# Mutating a nanobody against a GYD domain protein

The surface this nanobody covers is mostly helical and rich in alanine, with a lysine and an arginine toward one edge. It belongs to a GYD domain-containing protein from Rhodobacterales.

Target sequence: MPRFIFTANYSVDAIKGMLAKPSDRAAATRALVEAAGGKLVDYYATTGPKDFLMIVDTDDVTDLLAGIMAAGATGVMSNAETIRAFSSDELTSIQKKAQKLAAAYHAPGH

Starting nanobody: DVQLQASGGGSVQAGGSLRLSCVASQNISDMIFIGWYRQVPGSQRERVALILGGVIMYAGSVEGRFTISRDNAKNSIYLQMNNLKPEDSAVYYCRALLDEDYWGQGTQVTVSS

The predicted pose of the binder on its target:
């Protein structure tokens, strides 16, 4: 199942809502991700330019993006970034594919 | 807080129809998603039909037989269930996401062969 790293900012209205009523943001995030057909692996509130980060596994990133856009349209978040992530083992497999491609390539005139 | 009141369950024979209703205590047009899940004892709750950002999604097993709809004026959603099969027997739950994840109390659907 493909893995993605998603980051975004909470809107002013979302932060006001959290101050008015503290809530479990990982549980709310899991509900959205699962409704969009994905699996929430982990969630973190973050410092720096983004307010939260989640790790999501999904076989259909377009469903995940639709869910994120729907959430954004309600005004809860903005400035979303989605990054396709590979494990170290997956990177090793990519290296092996690169070896096969490089071995198949023949330099012109030699 | 959002309260969800589900109703319309019952017993029917295979091939029959039922219409489930869910009334929300808040404006359903503000929700990130709202829809129907079901649970057979011993299994996890599964998505049946969902309105997510204006997009309607169905479980493959109910596509073409079930129709989700909404009436914003009544803060209600409906699930029209046609051509019911014994495997559709479950407790049906209304679910919504707004600030948090909210579940209704469920309504039993029993389909006999």
């Amino acid at each position: 199942m493909p893995r993605f790293i998603f980051t975004a900012n909470y809107s002013v209205d979302a932060i006001k809502g959290m101050l008015a009523k503290p809530s479990d943001r990982a549980a709310a995030t899991r509900a959205l991700v699962e409704a969009a057909g994905g699996k929430l692996v982990d969630y973190y509130a973050t410092t720096g330019p983004k307010d939260f980060l989640m790790i999501v596994d999904t076989d259909d990133v377009t469903d995940l993006l639709a869910g994120i856009m729907a959430a954004g349209a309600t005004g809860v978040m903005s400035n979303a970034e989605t990054i396709r992530a590979f494990s170290s083992d997956e990177l090793t497999s990519i290296q092996k594919k690169a070896q096969k491609l490089a071995a198949a390539y023949h330099a012109p005139g030699h | 807080d959002v309260q969800l009141q589900a109703s319309g369950g019952g017993s029917v024979q295979a091939g029959g129809s039922l219409r489930l209703s869910c009334v929300a205590s808040q404006n359903i047009s503000d929700m990130i998603f709202i829809g129907w899940y079901r649970q057979v004892p011993g299994s996890q709750r599964e998505r049946v039909a969902l309105i997510l950002g204006g997009v309607i999604m169905y479980a493959g097993s109910v596509e073409g037989r079930f129709t989700i709809s909404r009436d914003n004026a009544k803060n209600s959603i409906y699930l029209q269930m046609n051509n019911l099969k014994p495997e559709d027997s479950a407790v049906y739950y209304c679910r919504a996401l707004l600030d948090e994840d909210y579940w209704g109390q469920g309504t039993q659907v029993t389909v006999s062969s």

Numbering runs sequentially along each chain, without an antibody scheme. Every structure and outcome here is a computed, best-guess prediction, and none has been measured.

At the start, the binder's Phe33, Leu50, Leu52 and Leu97 gather around target Ala31, Leu32 and Ala35, while its Asp1, Asp99 and Glu100 form salt bridges with target Lys21. Each mutant changes the binder and is compared with the working design, the best one so far.

## Ile28 to Thr, Met57 to His, Asp99 to Leu

Ile28 has no steady contact and Met57 grazes target Ala35, while Asp99 pairs with target Lys21 and makes a backbone hydrogen bond to target Arg25. Would these mutations compromise the binder's hold?

Unlikely; the predicted hold tightens, and this becomes the working design. Thr28 and His57 make no steady contact. Leu99 keeps the hydrogen bond and packs against target Ala14, Gly17 and Arg25, and binder Leu52 gains target Ala35. The new nonpolar packing may outweigh the lost salt bridge, though no mutation is isolated.

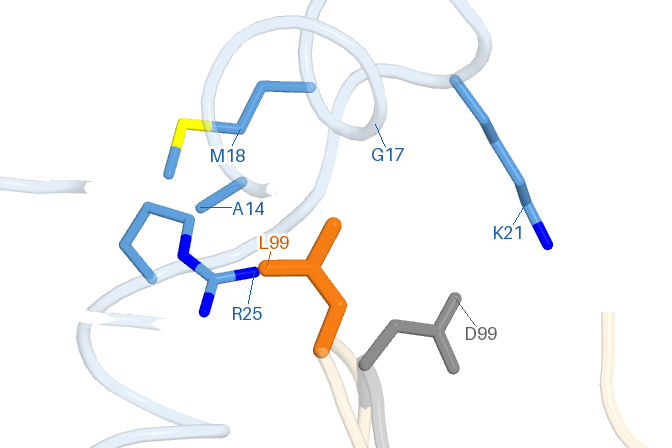
Asp99 to Leu near target Ala14, Gly17 and Arg25, with the old side chain gray, the new one orange and the target blue. Here and below, any dashes link polar atoms that lie close in one sampled model; the description keeps to bonds found in a majority of the models.

## Asp101 to Gln

Asp101, in CDR3, rests on target Ala31. On a budget that covers only improvements, does glutamine qualify?

It doesn't; predicted binding falls sharply, and no reliable pose emerges. The old contact doesn't explain so large a loss.

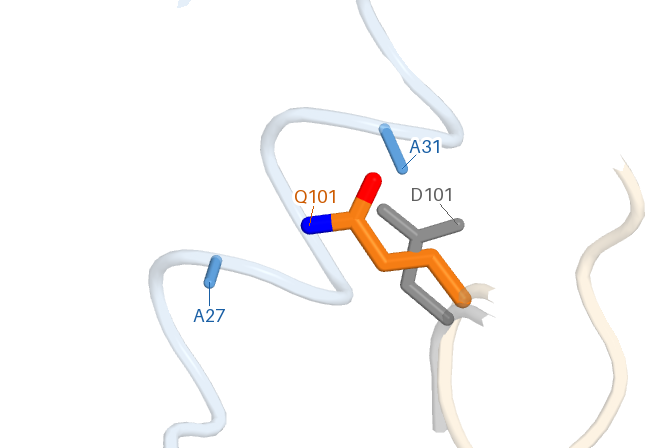
Asp101 to Gln beside target Ala27 and Ala31.

## Met31 to Leu, Leu98 to Lys, Asp101 to Gln

Met31 brushes target Thr74, Leu98 has no steady partner, and Asp101 lies against target Ala31. Would this combination disrupt binding?

No, it enhances predicted binding, and all three mutations join the working design. Their contacts are essentially unchanged, leaving the gain unexplained. Gln101 fared badly alone, so its effect may depend on its companions.

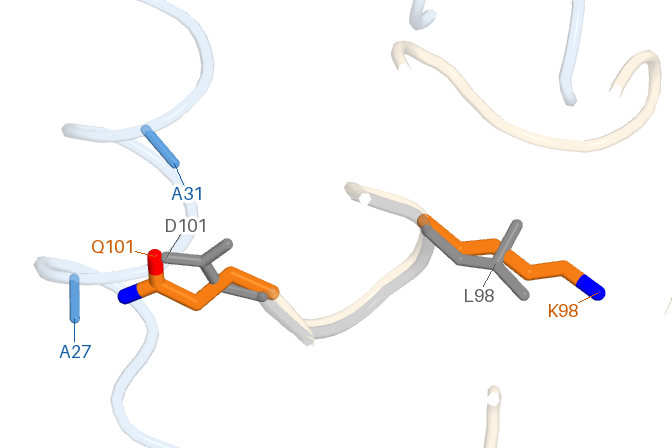
Asp101 to Gln and Leu98 to Lys, with target Ala27 and Ala31.

## Phe33 to Trp, Leu50 to Ile, Arg95 to Tyr

Phe33 spans target Ala31 and Ala35, Leu50 meets that same Ala35, and Arg95 skims Ala31. Is the hold likely to suffer?

Yes, severely, in the prediction, which cannot place the binder with confidence. Alanines let a partner come close, perhaps leaving little room for reshaped side chains.

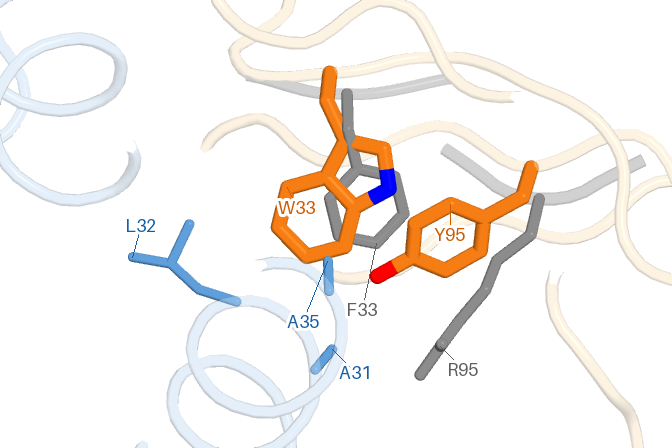
Phe33 to Trp and Arg95 to Tyr near target Ala31, Leu32 and Ala35.

## Phe33 to Gln, Leu97 to Met, Glu100 to Asp

Phe33 and Leu97 together cover target Ala28, Ala31, Leu32 and Ala35, and Glu100 leans on target Ser23. Does this mutant earn a place in the budget?

It doesn't; computed binding drops steeply and the pose is uncertain. Polar glutamine over a nonpolar patch is one suspect.

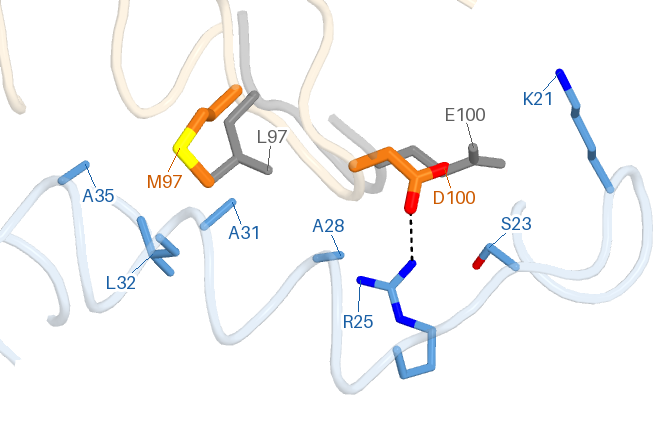
Leu97 to Met and Glu100 to Asp, with target Ser23, Ala28 and Leu32.

## Leu31 to Lys, Leu97 to Ser, Glu100 to Gln

Leu31 grazes target Thr74, Leu97 sits on target Ala28, Ala31 and Leu32, and Glu100 touches target Ser23. Would these swaps disturb binding?

Yes, predicted binding is badly disrupted, with no dependable pose. Serine may be too small and polar to replace leucine's packing.

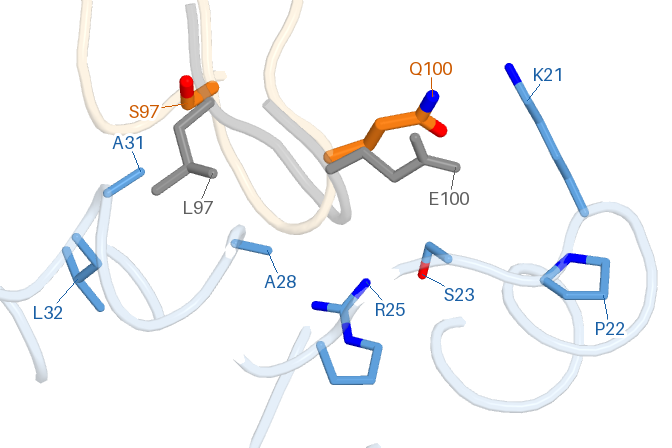
Glu100 to Gln and Leu97 to Ser, overlaid on the earlier pose near target Ser23 and Leu32.

## Ile32 to Phe, Phe33 to Tyr, Glu100 to His

Ile32 lies against target Ala70, Ala71 and Thr74, Phe33 against target Ala31 and Ala35, and Glu100 against target Ser23. Would these mutations loosen the grip?

Very likely; the modelled grip is far weaker and the placement doubtful. Extra bulk in CDR1 could crowd the helices.

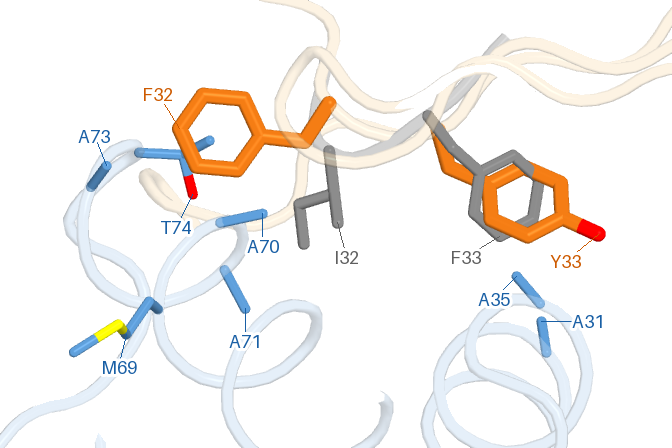
Ile32 to Phe and Phe33 to Tyr, overlaid on the earlier pose near target Ala35 and Ala71.

## Leu31 to Tyr, Phe33 to Leu, Leu99 to Glu

Leu31 brushes target Thr74, Phe33 covers target Ala31 and Ala35, and Leu99 nestles among target Ala14, Gly17, Met18 and Arg25. If only gains are worth paying for, is this one?

No; expected binding plunges, without a convincing pose. Losing the ring at 33 or putting charge into Leu99's niche could each contribute.

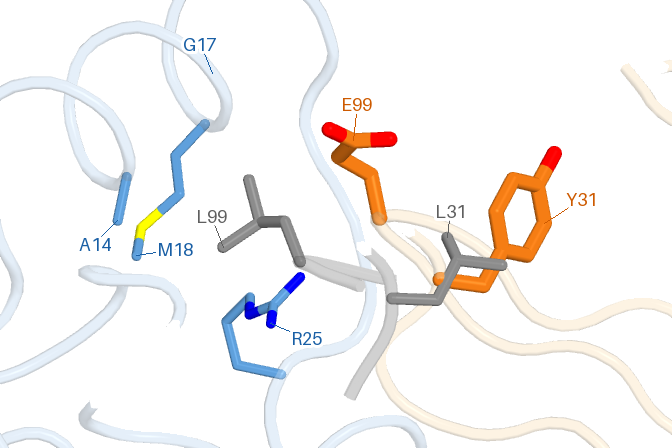
Leu99 to Glu and Leu31 to Tyr, with target Ala14, Gly17, Met18 and Arg25.

## Phe33 to Lys

Phe33 rests on target Ala31 and Ala35. Would lysine disrupt binding?

Yes, drastically in the model, which finds no settled pose. This lone mutation suggests the ring matters: flexible, charged lysine is a poor cover for methyl groups.

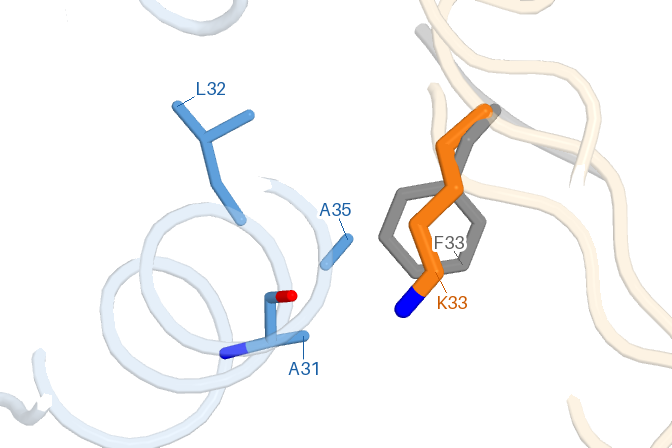
Phe33 to Lys, overlaid on the earlier pose near target Ala31, Leu32 and Ala35.

## Asp30 to Gln, Ile32 to Gln, Leu97 to Thr

Asp30 skims target Thr74, Ile32 meets target Ala70, Ala71 and Thr74, and Leu97 covers target Ala28, Ala31 and Leu32. Would the hold be compromised?

Yes, the predicted hold is much poorer and the pose unreliable. Polar replacements probably weaken the packing on both helices.

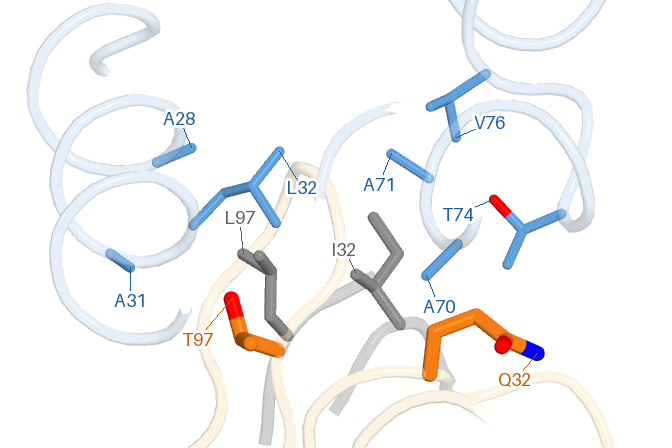
Ile32 to Gln and Leu97 to Thr, overlaid on the earlier pose near target Leu32 and Ala71.

## Phe33 to Trp, Gly53 to Asn, Arg95 to His

Phe33 contacts target Ala31 and Ala35, while Gly53 and Arg95 lightly touch target Ala70 and Ala31, respectively. Does this trio make the cut as an improvement?

It doesn't; computed binding is far lower, with no clear pose. Added bulk at 33 or 53 may be responsible.

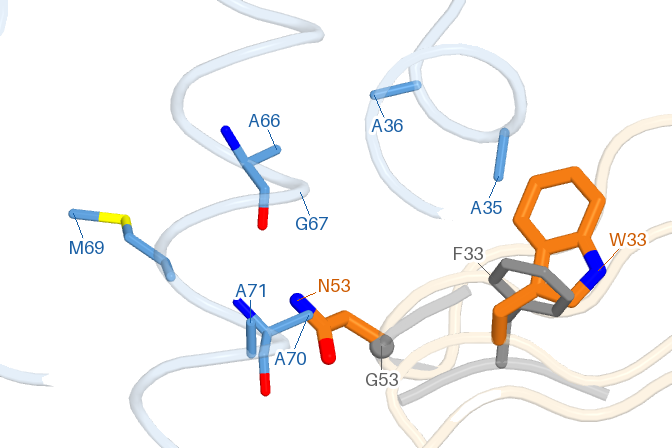
Phe33 to Trp and Gly53 to Asn, overlaid on the earlier pose near target Ala35 and Ala70.

## Gly53 to Ile

Gly53, in CDR2, just reaches target Ala70. Would isoleucine upset binding?

Yes, predicted binding suffers greatly and the pose becomes uncertain. Glycine may permit a close approach or backbone turn that a branched residue cannot.

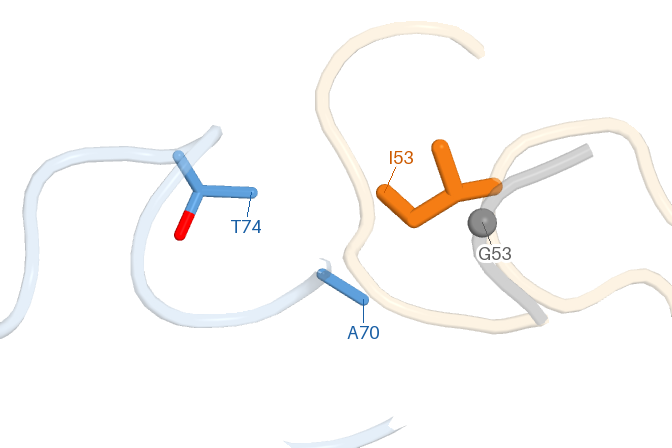
Gly53 to Ile beside target Ala70 and Thr74.

## Ile32 to Arg, Leu52 to Glu, Glu100 to Leu

Ile32 sits on target Ala70, Ala71 and Thr74, Leu52 on target Ala35 and Ala36, and Glu100 on target Ser23. Is the grip likely to slip?

Yes, a long way in the prediction, leaving no trustworthy pose. Burying charges against alanines is probably costly.

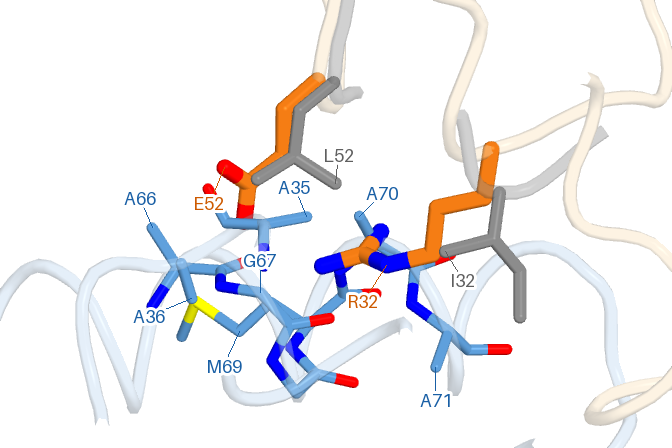
Ile32 to Arg and Leu52 to Glu, overlaid on the earlier pose near target Ala35, Ala36 and Ala70.

## Ile32 to Trp, Leu99 to Phe, Gln101 to Val

Ile32 adjoins target Ala70, Ala71 and Thr74, Leu99 fills the niche by target Met18, and Gln101 touches target Ala31. With funds only for better binders, does this qualify?

It doesn't; modelled binding tumbles and the placement is unclear. All the replacements are hydrophobic, so shape probably matters too.

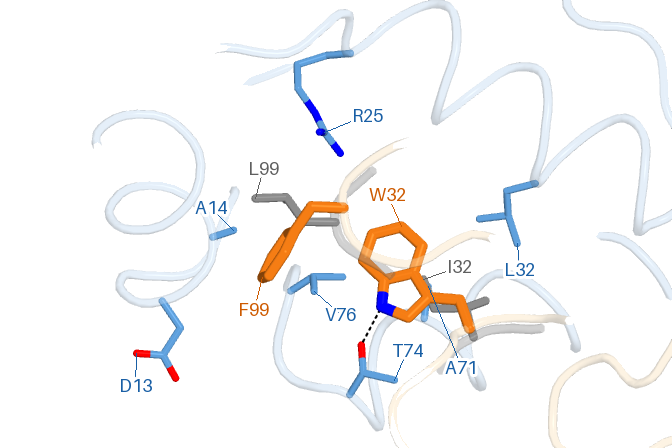
Leu99 to Phe and Ile32 to Trp near target Ala14, Arg25 and Ala71.

## Leu50 to Tyr

Leu50, in CDR2, presses on target Ala35. Would tyrosine disrupt binding?

Yes, predicted binding is heavily disrupted, with no firm pose. The ring may not fit a spot shared with binder Phe33 and Leu52.

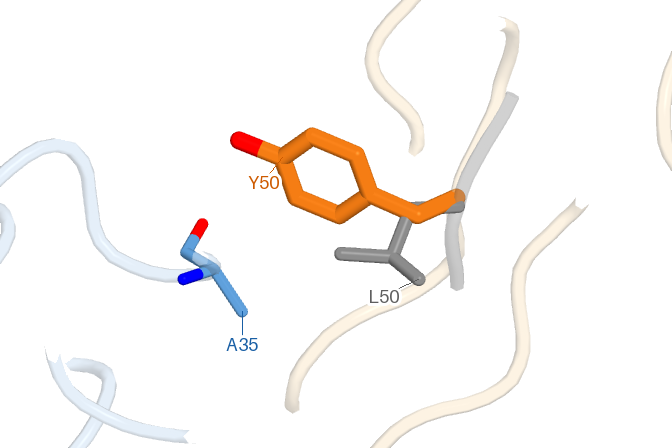
Leu50 to Tyr, overlaid on the earlier pose beside target Ala35.

## Leu31 to Met, Leu99 to Asp, Gln101 to Asp

Leu31 grazes target Thr74, Leu99 packs against target Ala14, Gly17, Met18 and Arg25, and Gln101 meets target Ala31. Would restoring the starting residues compromise the hold?

Yes, the predicted hold weakens. Asp99 keeps the backbone hydrogen bond but loses the packing, the likeliest cause. Met31 has no steady contact, Asp101 still meets target Ala31, and binder Leu52 loses target Ala35.

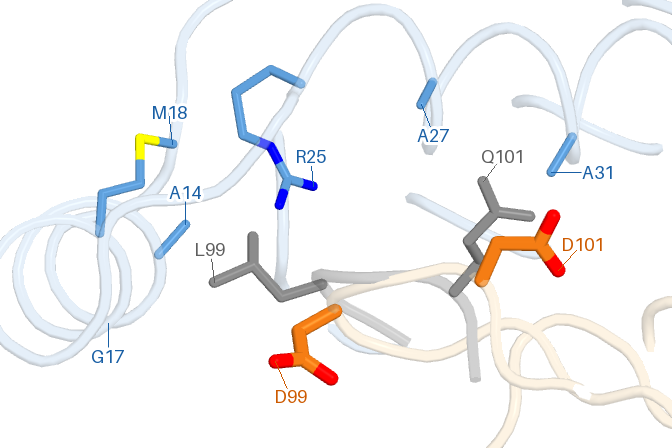
Leu99 to Asp and Gln101 to Asp near target Met18, Arg25 and Ala31.

## Glu100 to Asp

Glu100 leans on target Ser23, in a loop. Does a shorter acid qualify for an improvements-only budget?

It qualifies; predicted binding rises, and Asp100 enters the working design. It touches the same serine, so contacts don't explain the gain. Its earlier poor showing probably reflects the accompanying mutations at 33 and 97.

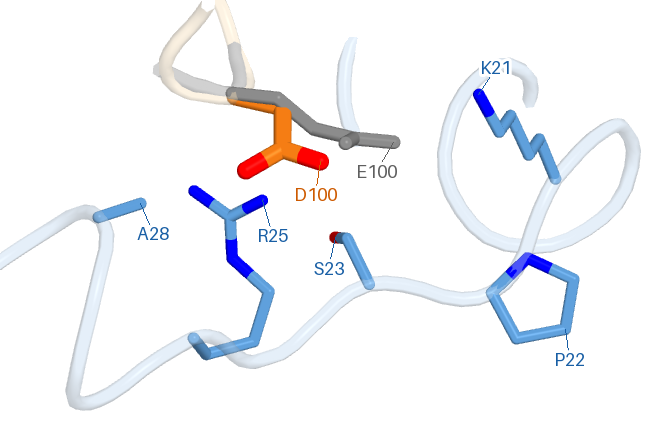
Glu100 to Asp near target Lys21, Ser23 and Arg25.

## Asp30 to Ser

Asp30 only brushes target Thr74. Would serine disrupt binding?

No, predicted binding looks about the same, and the working design keeps Asp30. Serine makes the same glancing contact, suggesting the charge matters little.

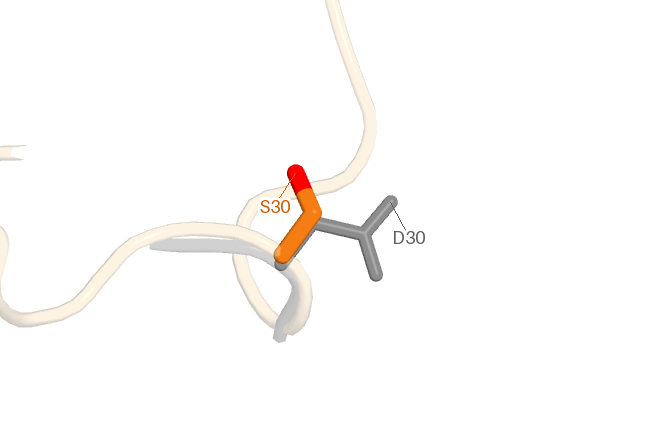
Asp30 to Ser, with no target residue close enough to draw.

## Arg95 to Lys, Leu97 to Phe, Leu99 to Asp

Arg95 skims target Ala31, Leu97 covers target Ala28, Ala31 and Leu32, and Leu99 occupies the niche by target Met18. Would these mutations weaken the hold?

Yes, greatly, according to the prediction. Lys95 and Phe97 retain the old partners, but Asp99 keeps only the backbone hydrogen bond. Binder Phe33 shifts from target Ala31 to Leu32, while binder Leu52 and Asp100 lose target Ala35 and Ser23. The larger Phe97 may nudge the interface, compounding the lost packing at 99.

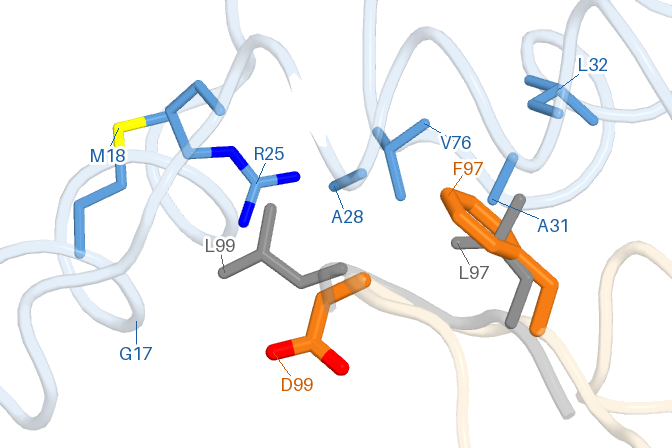
Leu99 to Asp and Leu97 to Phe near target Met18, Ala28 and Leu32.

## What this target wants

The best design carries Thr28, Leu31, His57, Lys98, Leu99, Asp100 and Gln101. It is predicted to bind far better than the start, with a confidently modelled interface.

Final nanobody: DVQLQASGGGSVQAGGSLRLSCVASQNTSDLIFIGWYRQVPGSQRERVALILGGVIHYAGSVEGRFTISRDNAKNSIYLQMNNLKPEDSAVYYCRALKLDQYWGQGTQVTVSS

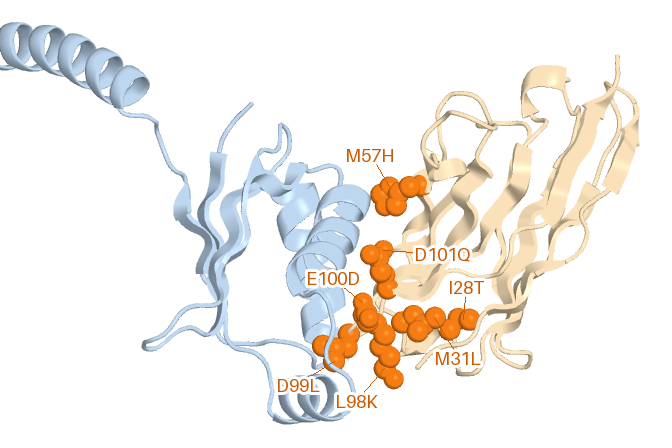
The final complex, with the target pale blue, the binder pale orange and side chains that differ from the start as orange spheres.

The predictions favor closely fitted nonpolar side chains on the binder: Phe33 over target Ala31 and Ala35, Leu50 and Leu52 around target Ala35, Leu97 on target Ala28, Ala31 and Leu32, and Ile32 against target Ala71 and Thr74. Designs with leucine at 99, tucked among target Ala14, Gly17, Met18 and Arg25, fare better than those with an acid.

Polar residues suit the edges. Aspartate is preferred to glutamate at binder position 100, beside target Ser23. Binder Asp1 keeps its salt bridge with target Lys21 and Arg47 its hydrogen bond to the backbone of target Ala35, though neither was varied.

The predictions argue against charged or polar groups over the alanines, larger rings in the packed center, and bulk in place of Gly53. That evidence is most direct at binder positions 33, 50 and 53, each mutated alone; for the other packing positions, it rests on combined mutations.